Side-chain replacements in a nanobody directed at a GYD domain protein

A strand leucine, contacted by all three nanobody binding loops, lay at the heart of the modelled site on the GYD domain-containing protein of Syntrophorhabdus aromaticivorans. A charged helix and an acidic stretch flanked it. All structures and binding changes reported here were computed, and none was measured.

Target: MPIYIMISTLTDEGRKTLKKHPDRIEEVNREIENMGAKVLAQYAVLGQYDFINILDAPNNEAIAKISIELGSRGTIQIVTLPAIPVDEFIEKWGT

Starting nanobody: DVQLVESGGGLVQAGGSLGLSCAASGTTLTAVYMGWYRQAPGKQREMVATSLKNGMLTYADSAKGRFTISRDNAKNTVYLQMNSLKPEDTAVYYCNYIYQTKSLRFRDYWGQGTQVTVSS

In silico complex, binder last:
């Protein structure tokens, strides 16, 4: 199943929202699930990014819809990396 | 190989309760994701509740306040307590487990489903 690394940065509006409503993280997870992806792991991170999510999604189009839907709210900016497990990458290269 | 077996389905009157369970066998790994899904006739399969290994829970709007997901990692088992059942909860309920087998490598498994029927 395709794996995606979704990296997000809170905007000023996103920080205000999260401070008032920290349960918004669960609500976003529900919305991601409703759009056909699964949240497999989440980290609040320190540095230039704020969250990393590991997603299972069927294809790039599903991820694009999720990114537009979440990003259009003005609370986060999203960078998503399609990911290949390293052992799968090595296996294909070694043939 | 990992096998998932759901149990606890059946017929119940509206307003009643049912407890579902799903046990995994064939692995010593703990699932990073355990979820309950349901599919009513003529409808798409939908998420009901999910539980991450780190304790994060997610519920569908239709389940929130009435259903409770829980997990027992030692038994590789996920539970769904369904209270205040309505006829629109009638569906086949499926469990879904995802295991991390290596770095970013994940394998997903589905049970065969258990029927829940809520009479009016």
């Amino acid at each position: 199943m395709p794996i995606y690394i979704m990296i997000s940065t809170l905007t000023d509006e996103g920080r205000k929202t999260l401070k008032k409503h920290p349960d918004r993280i669960e609500e976003v997870n529900r919305e991601i699930e409703n759009m056909g992806a699964k949240v497999l792991a989440q980290y609040a991170v320190l540095g230039q990014y704020d969250f990393i999510n590991i997603l299972d999604a069927p294809n790039n189009e599903a991820i694009a819809k999720i990114s537009i839907e979440l990003g259009s709210r003005g609370t986060i900016q999203i960078v998503t990396l399609p990911a290949i497990p390293v052992d799968e990458f090595i296996e294909k290269w070694g043939t | 190989d990992v096998q998932l077996v759901e149990s606890g389905g059946g017929l119940v009157q509206a307003g009643g309760s049912l407890g579902l369970s799903c046990a995994a066998s064939g692995t010593t790994l703990t699932a990073v994701y355990m979820g309950w899904y349901r599919q009513a006739p003529g409808k798409q399969r939908e998420m009901v509740a999910t539980s991450l290994k780190n304790g994060m829970l997610t519920y569908a709007d239709s389940a929130k306040g009435r259903f409770t997901i829980s997990r027992d990692n030692a038994k590789n088992t996920v539970y769904l307590q369904m209270n205040s059942l309505k006829p629109e909860d009638t569906a086949v309920y499926y469990c879904n487990y995802i295991y991390q087998t290596k770095s970013l490598r994940f394998r997903d498994y589905w049970g065969q489903g258990t029927q829940v029927t809520v009479s009016s």

Numbering ran sequentially along each chain, without an antibody scheme. Each candidate carried replacements in the nanobody and was compared with the baseline, the best design to that point.

Leu104Ile, in CDR3, was predicted to underperform the baseline. The leucine had only grazed target Ile3, Ile5, Ile54 and Pro85, and the variant could not be placed reliably. Isoleucine branches nearer the backbone, which may have suited this loop poorly.

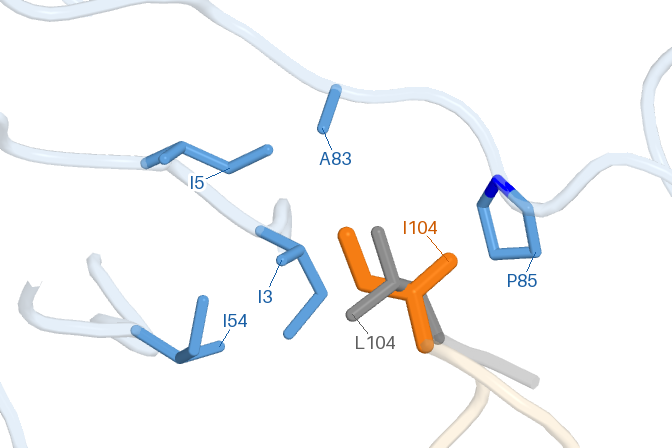
Leu104Ile near target Ile3, Ile5, Ile54 and Pro85, with the old side chain gray, the new one orange and target residues blue. Here and below, any dashes link polar atoms that lie close in one sampled model; the text goes by what most predictions agree on, which may be fewer bonds.

Applied to the baseline, Leu57His (CDR2) with Asn96Trp (CDR3) disfavored predicted binding. Leu57 had merely brushed target Glu26, whereas Asn96 had hydrogen-bonded to target Lys38. Tryptophan is bulky and lacks the amide oxygen that can accept such a bond, but the variant's placement was uncertain and neither replacement was isolated.

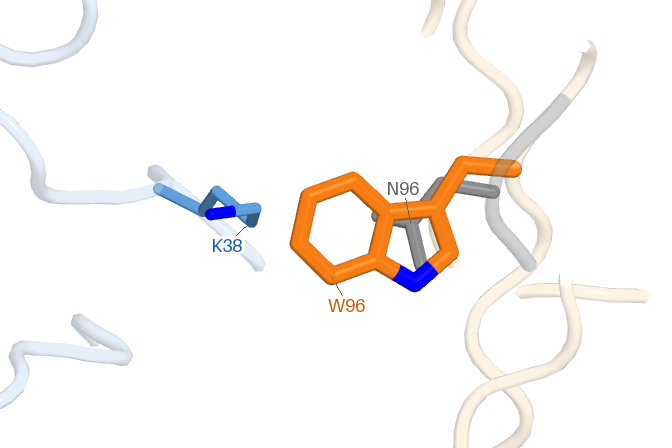
Asn96Trp beside target Lys38.

Tyr33Gln (CDR1) with Phe106Leu (CDR3) tended to worsen computed binding and left the complex ill-defined. Tyr33 had hydrogen-bonded to target Glu33 and rested against Lys38 and Leu40, while Phe106 had covered target Met1, Ile3, Leu40 and Ile54. Losing both rings plausibly removed much of the hydrophobic packing.

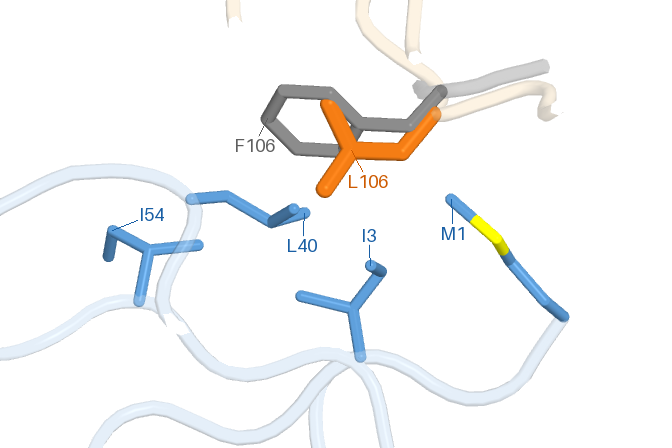
Phe106Leu, laid onto the earlier design's pose, with target Met1, Ile3, Leu40 and Ile54.

Tyr59Leu (CDR2) with Phe106Leu appeared to impair modelled binding, again without a dependable placement. Tyr59 had lain only loosely against target Glu26 and Arg30. Suspicion therefore fell on the smaller side chain at nanobody position 106, although it was never tested alone.

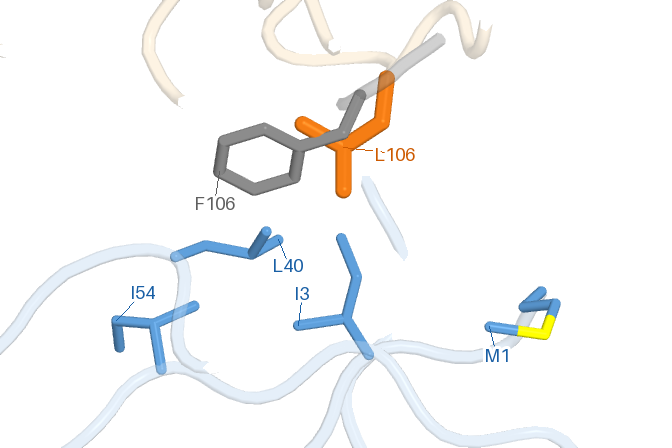
Phe106Leu with target Met1, Ile3, Leu40 and Ile54.

The CDR3 pair Ile98Leu and Phe106Trp ranked below the baseline in prediction, with no trustworthy arrangement of the complex. Both original residues had contacted target Met1 and Leu40. The replacements remained hydrophobic, suggesting that shape also mattered on this patch.

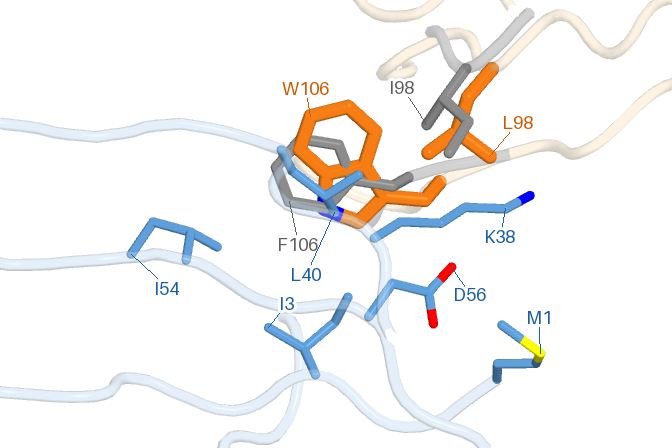
Ile98Leu and Phe106Trp near target Met1, Ile3, Leu40 and Ile54.

On its own, Ile98Val favored predicted binding and entered the baseline. Valine kept the contact with target Leu40 and gave up that with Met1. A shorter side chain that retained isoleucine's β-branching may have fitted more comfortably, though the contacts alone did not explain the gain.

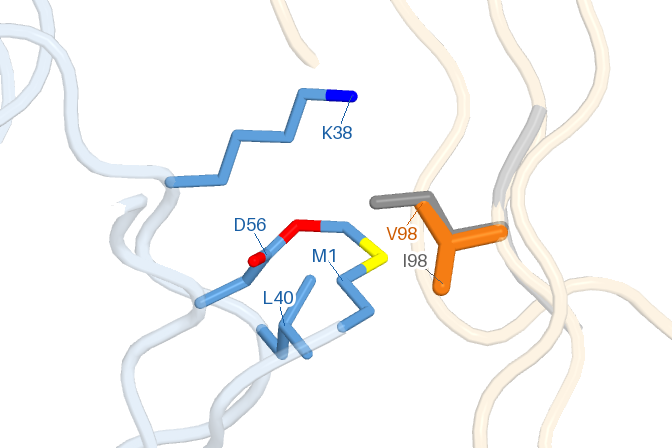
Ile98Val near target Met1 and Leu40.

Tyr33Asn with Leu57Gln tended to worsen computed binding sharply, and no credible complex emerged. Leu57 had been marginal, but Tyr33 had spanned target Glu33, Lys38, Val39 and Leu40. Asparagine was probably too short to supply both the hydrogen bond and that packing.

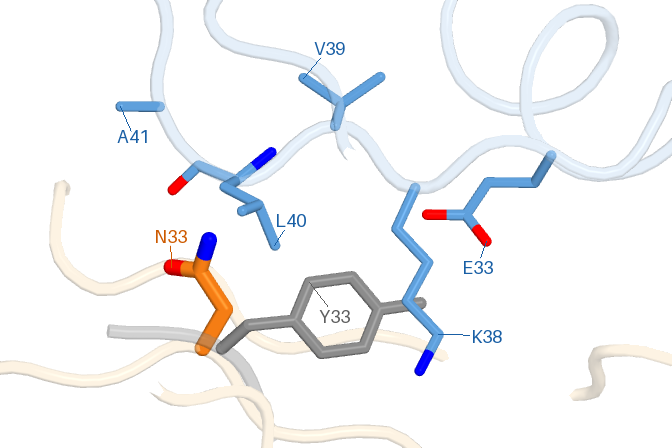
Tyr33Asn, laid onto the earlier design's pose, with target Glu33, Lys38, Val39 and Leu40.

Tyr59Arg with Ser103Pro (CDR3) appeared to improve modelled binding, and both were carried forward. Arg59 kept a backbone hydrogen bond to target Glu26 and added a salt bridge to it, although the backbone bond to target Arg30 was absent in this model. Proline, like serine, only skimmed target Pro85. The charge pair offered the clearer explanation, but proline may also have stiffened the loop.

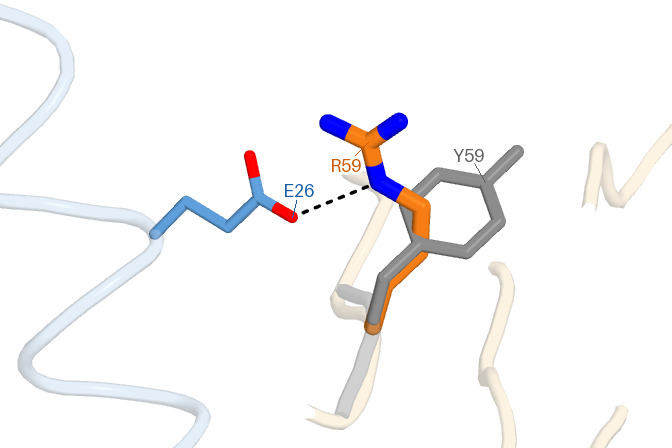
Tyr59Arg beside target Glu26.

The CDR3 pair Leu104Gln and Arg105Val was predicted to fall far short of the baseline. Gln104 left target Ile54 for Pro85 and Val86 and hydrogen-bonded to Asp87. Val105 made no lasting contact, forfeiting the arginine's salt bridges to target Asp87 and Glu88. The new contacts, including one between nanobody Met47 and target Arg30, apparently could not offset the lost charge pairing and hydrophobic contact.

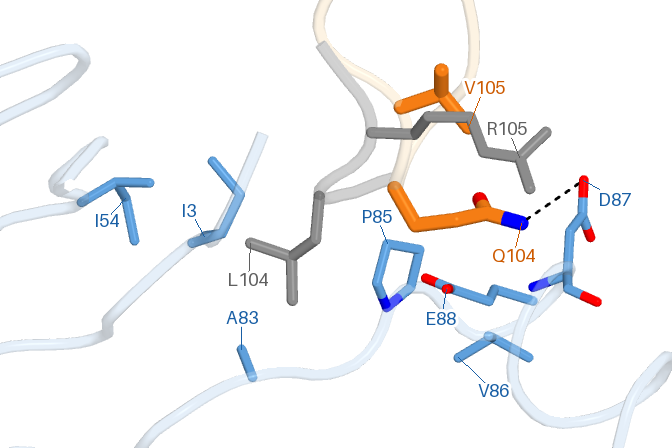
Leu104Gln and Arg105Val near target Ile54, Pro85, Val86, Asp87 and Glu88.

Introduced together in CDR2, Met56Ser and the reversion Arg59Tyr disfavored predicted binding. Serine lost the methionine's packing against target Ile25 and Glu26. Tyrosine gave up the bonds to target Glu26 and only brushed Arg30. Either loss could have loosened the hold on the helix.

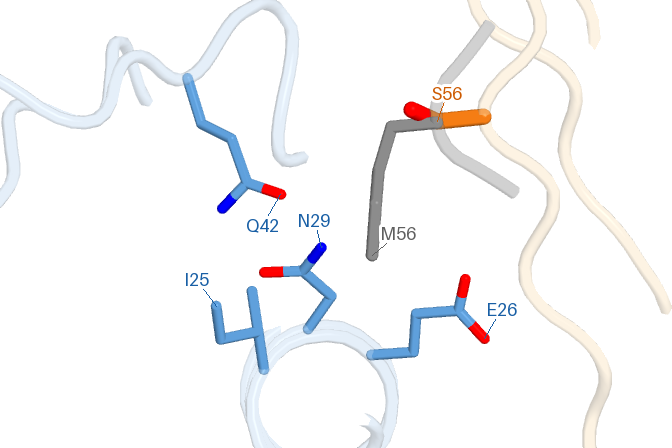
Met56Ser near target Ile25 and Glu26.

Met34Val (CDR1), Asn54Ser and Leu57Ile (both CDR2) tended to improve computed binding, and all joined the baseline. Position 34 made no sustained contact, Ser54 lost a hydrogen bond to the backbone of target Gln42, and Ile57 still only grazed target Glu26. Elsewhere, nanobody Met47 gained contact with target Arg30, while nanobody Leu52 lost target Val39. These shifts did not account for the gain.

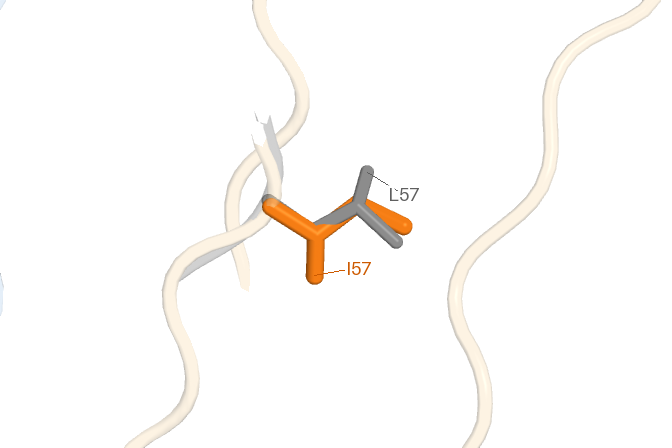
Leu57Ile, with no target residue close enough to be drawn.

Thr28Asp with Thr30Ile appeared to have essentially no effect on modelled binding and was not retained. Neither CDR1 position engaged the target steadily before or after, consistent with their tolerating a change.

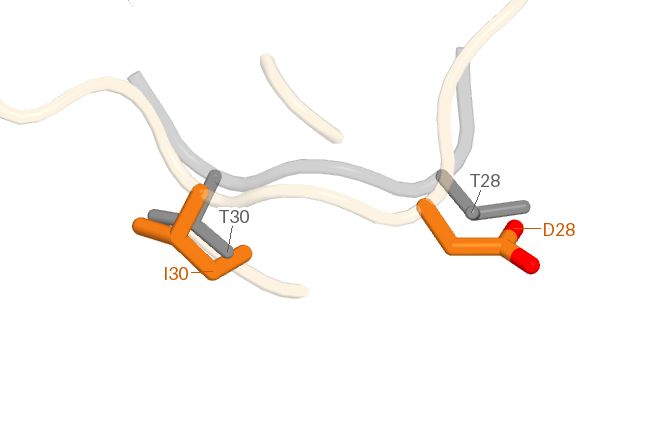
Thr28Asp and Thr30Ile, with no target residue close enough to be drawn.

Thr28Asp with Leu29Ser (CDR1) was predicted to outperform the baseline, and both were adopted. Neither held a target contact, yet CDR3 shifted. Nanobody Lys102 gained packing against target Pro85 and Glu88 and a salt bridge to Glu88, while nanobody Leu104 lost target Ile54 and Arg105 lost its bridge to target Asp87. The preceding candidate hinted that Leu29Ser mattered more, but it was not isolated, and any effect was presumably indirect.

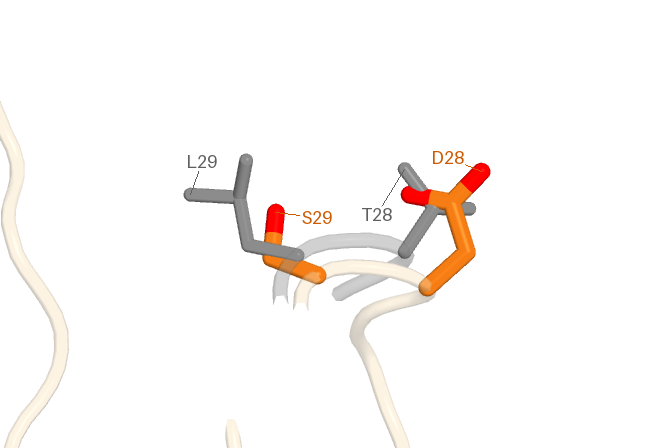
Thr28Asp and Leu29Ser, with no target residue close enough to be drawn.

Applied to CDR2, Leu52Phe, Ile57Ala and Thr58Ile strongly disfavored predicted binding and left the placement unresolved. Leu52 had sat against target Leu40 and Ala41, and Thr58 against target Glu26, Asn29 and Arg30, with Ile57 peripheral. Larger side chains may have crowded these contacts, and isoleucine lacked threonine's hydroxyl beside a polar helix face.

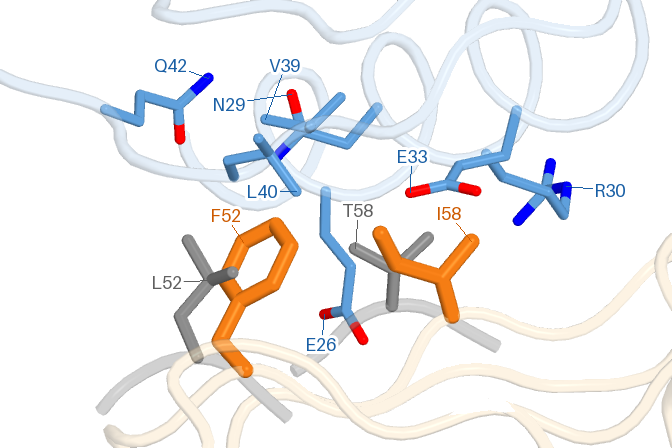
Leu52Phe and Thr58Ile near target Glu26, Asn29, Arg30 and Leu40.

Lys102Asn with Pro103Leu, in CDR3, tended to worsen computed binding. Asparagine offered a hydrogen bond to target Asp87 in place of salt bridges to Asp87 and Glu88 and packing against Pro85. Leu103 remained marginal. Nanobody Leu104 moved from target Pro85 back to Ile54, and nanobody Arg105 regained target Asp87, apparently without compensating for the lost lysine.

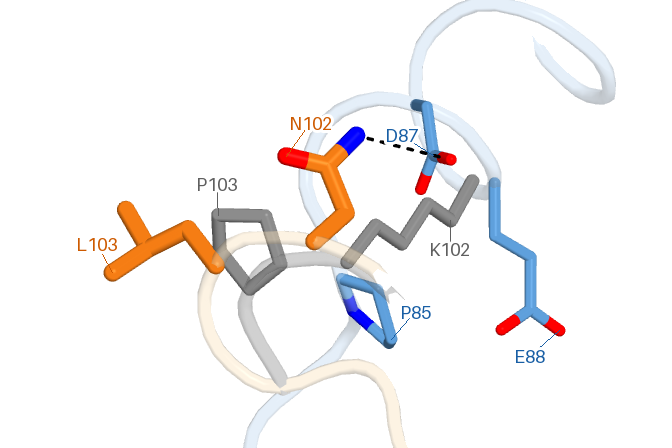
Lys102Asn and Pro103Leu near target Pro85, Asp87 and Glu88.

Tyr33Ile with Met56Tyr appeared to impair modelled binding severely, yielding no reliable complex. Isoleucine could not hydrogen-bond to target Glu33, and a rigid ring may have fitted target Ile25 and Glu26 less well than flexible methionine.

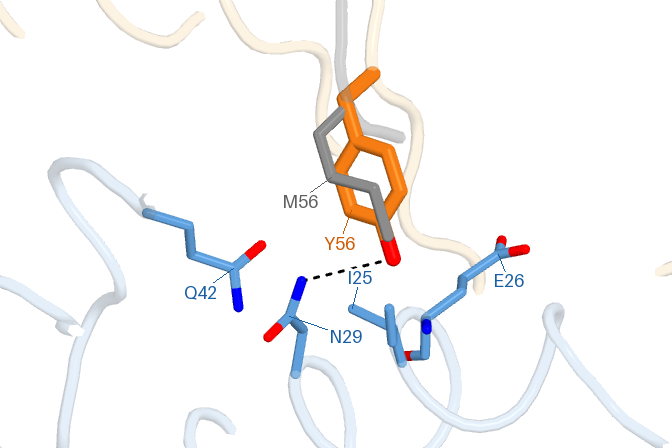
Met56Tyr near target Ile25 and Glu26.

The best design carried Thr28Asp, Leu29Ser, Met34Val, Asn54Ser, Leu57Ile, Tyr59Arg, Ile98Val and Ser103Pro. It was predicted to bind far better than the starting nanobody, with a confidently modelled interface.

Final nanobody: DVQLVESGGGLVQAGGSLGLSCAASGTDSTAVYVGWYRQAPGKQREMVATSLKSGMITRADSAKGRFTISRDNAKNTVYLQMNSLKPEDTAVYYCNYVYQTKPLRFRDYWGQGTQVTVSS

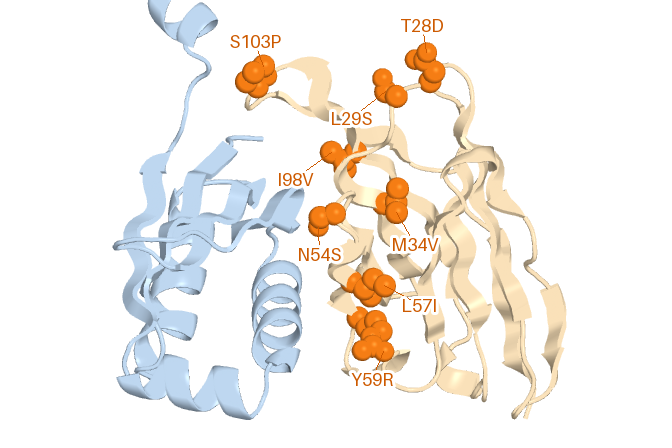
The final complex, with the target pale blue, the nanobody pale orange and side chains differing from the start as orange spheres.

Overall, the predictions favored closely fitted hydrophobic side chains around target Leu40 and Ile3, supplied by nanobody Leu52, Val98, Leu104 and Phe106. Nanobody Tyr33 joined that patch to the helix, with a ring for packing and a hydroxyl for target Glu33, while nanobody Asn96 hydrogen-bonded to target Lys38. Along the helix, the favored designs kept flexible Met56 and small, polar Thr58, and the nanobody framework contributed Met47 and a salt bridge from Asp61 to target Arg30. Acidic target residues were best met by positive charge: nanobody Arg59 for Glu26, and nanobody Lys102 and Arg105 for Asp87 and Glu88.

The predictions argued against removing those charges, replacing nanobody Tyr33 or Phe106, branching position 104 nearer the backbone, or adding bulk at positions 52, 56, 58 and 96. Most of these preferences rested on combined replacements and remained inferences.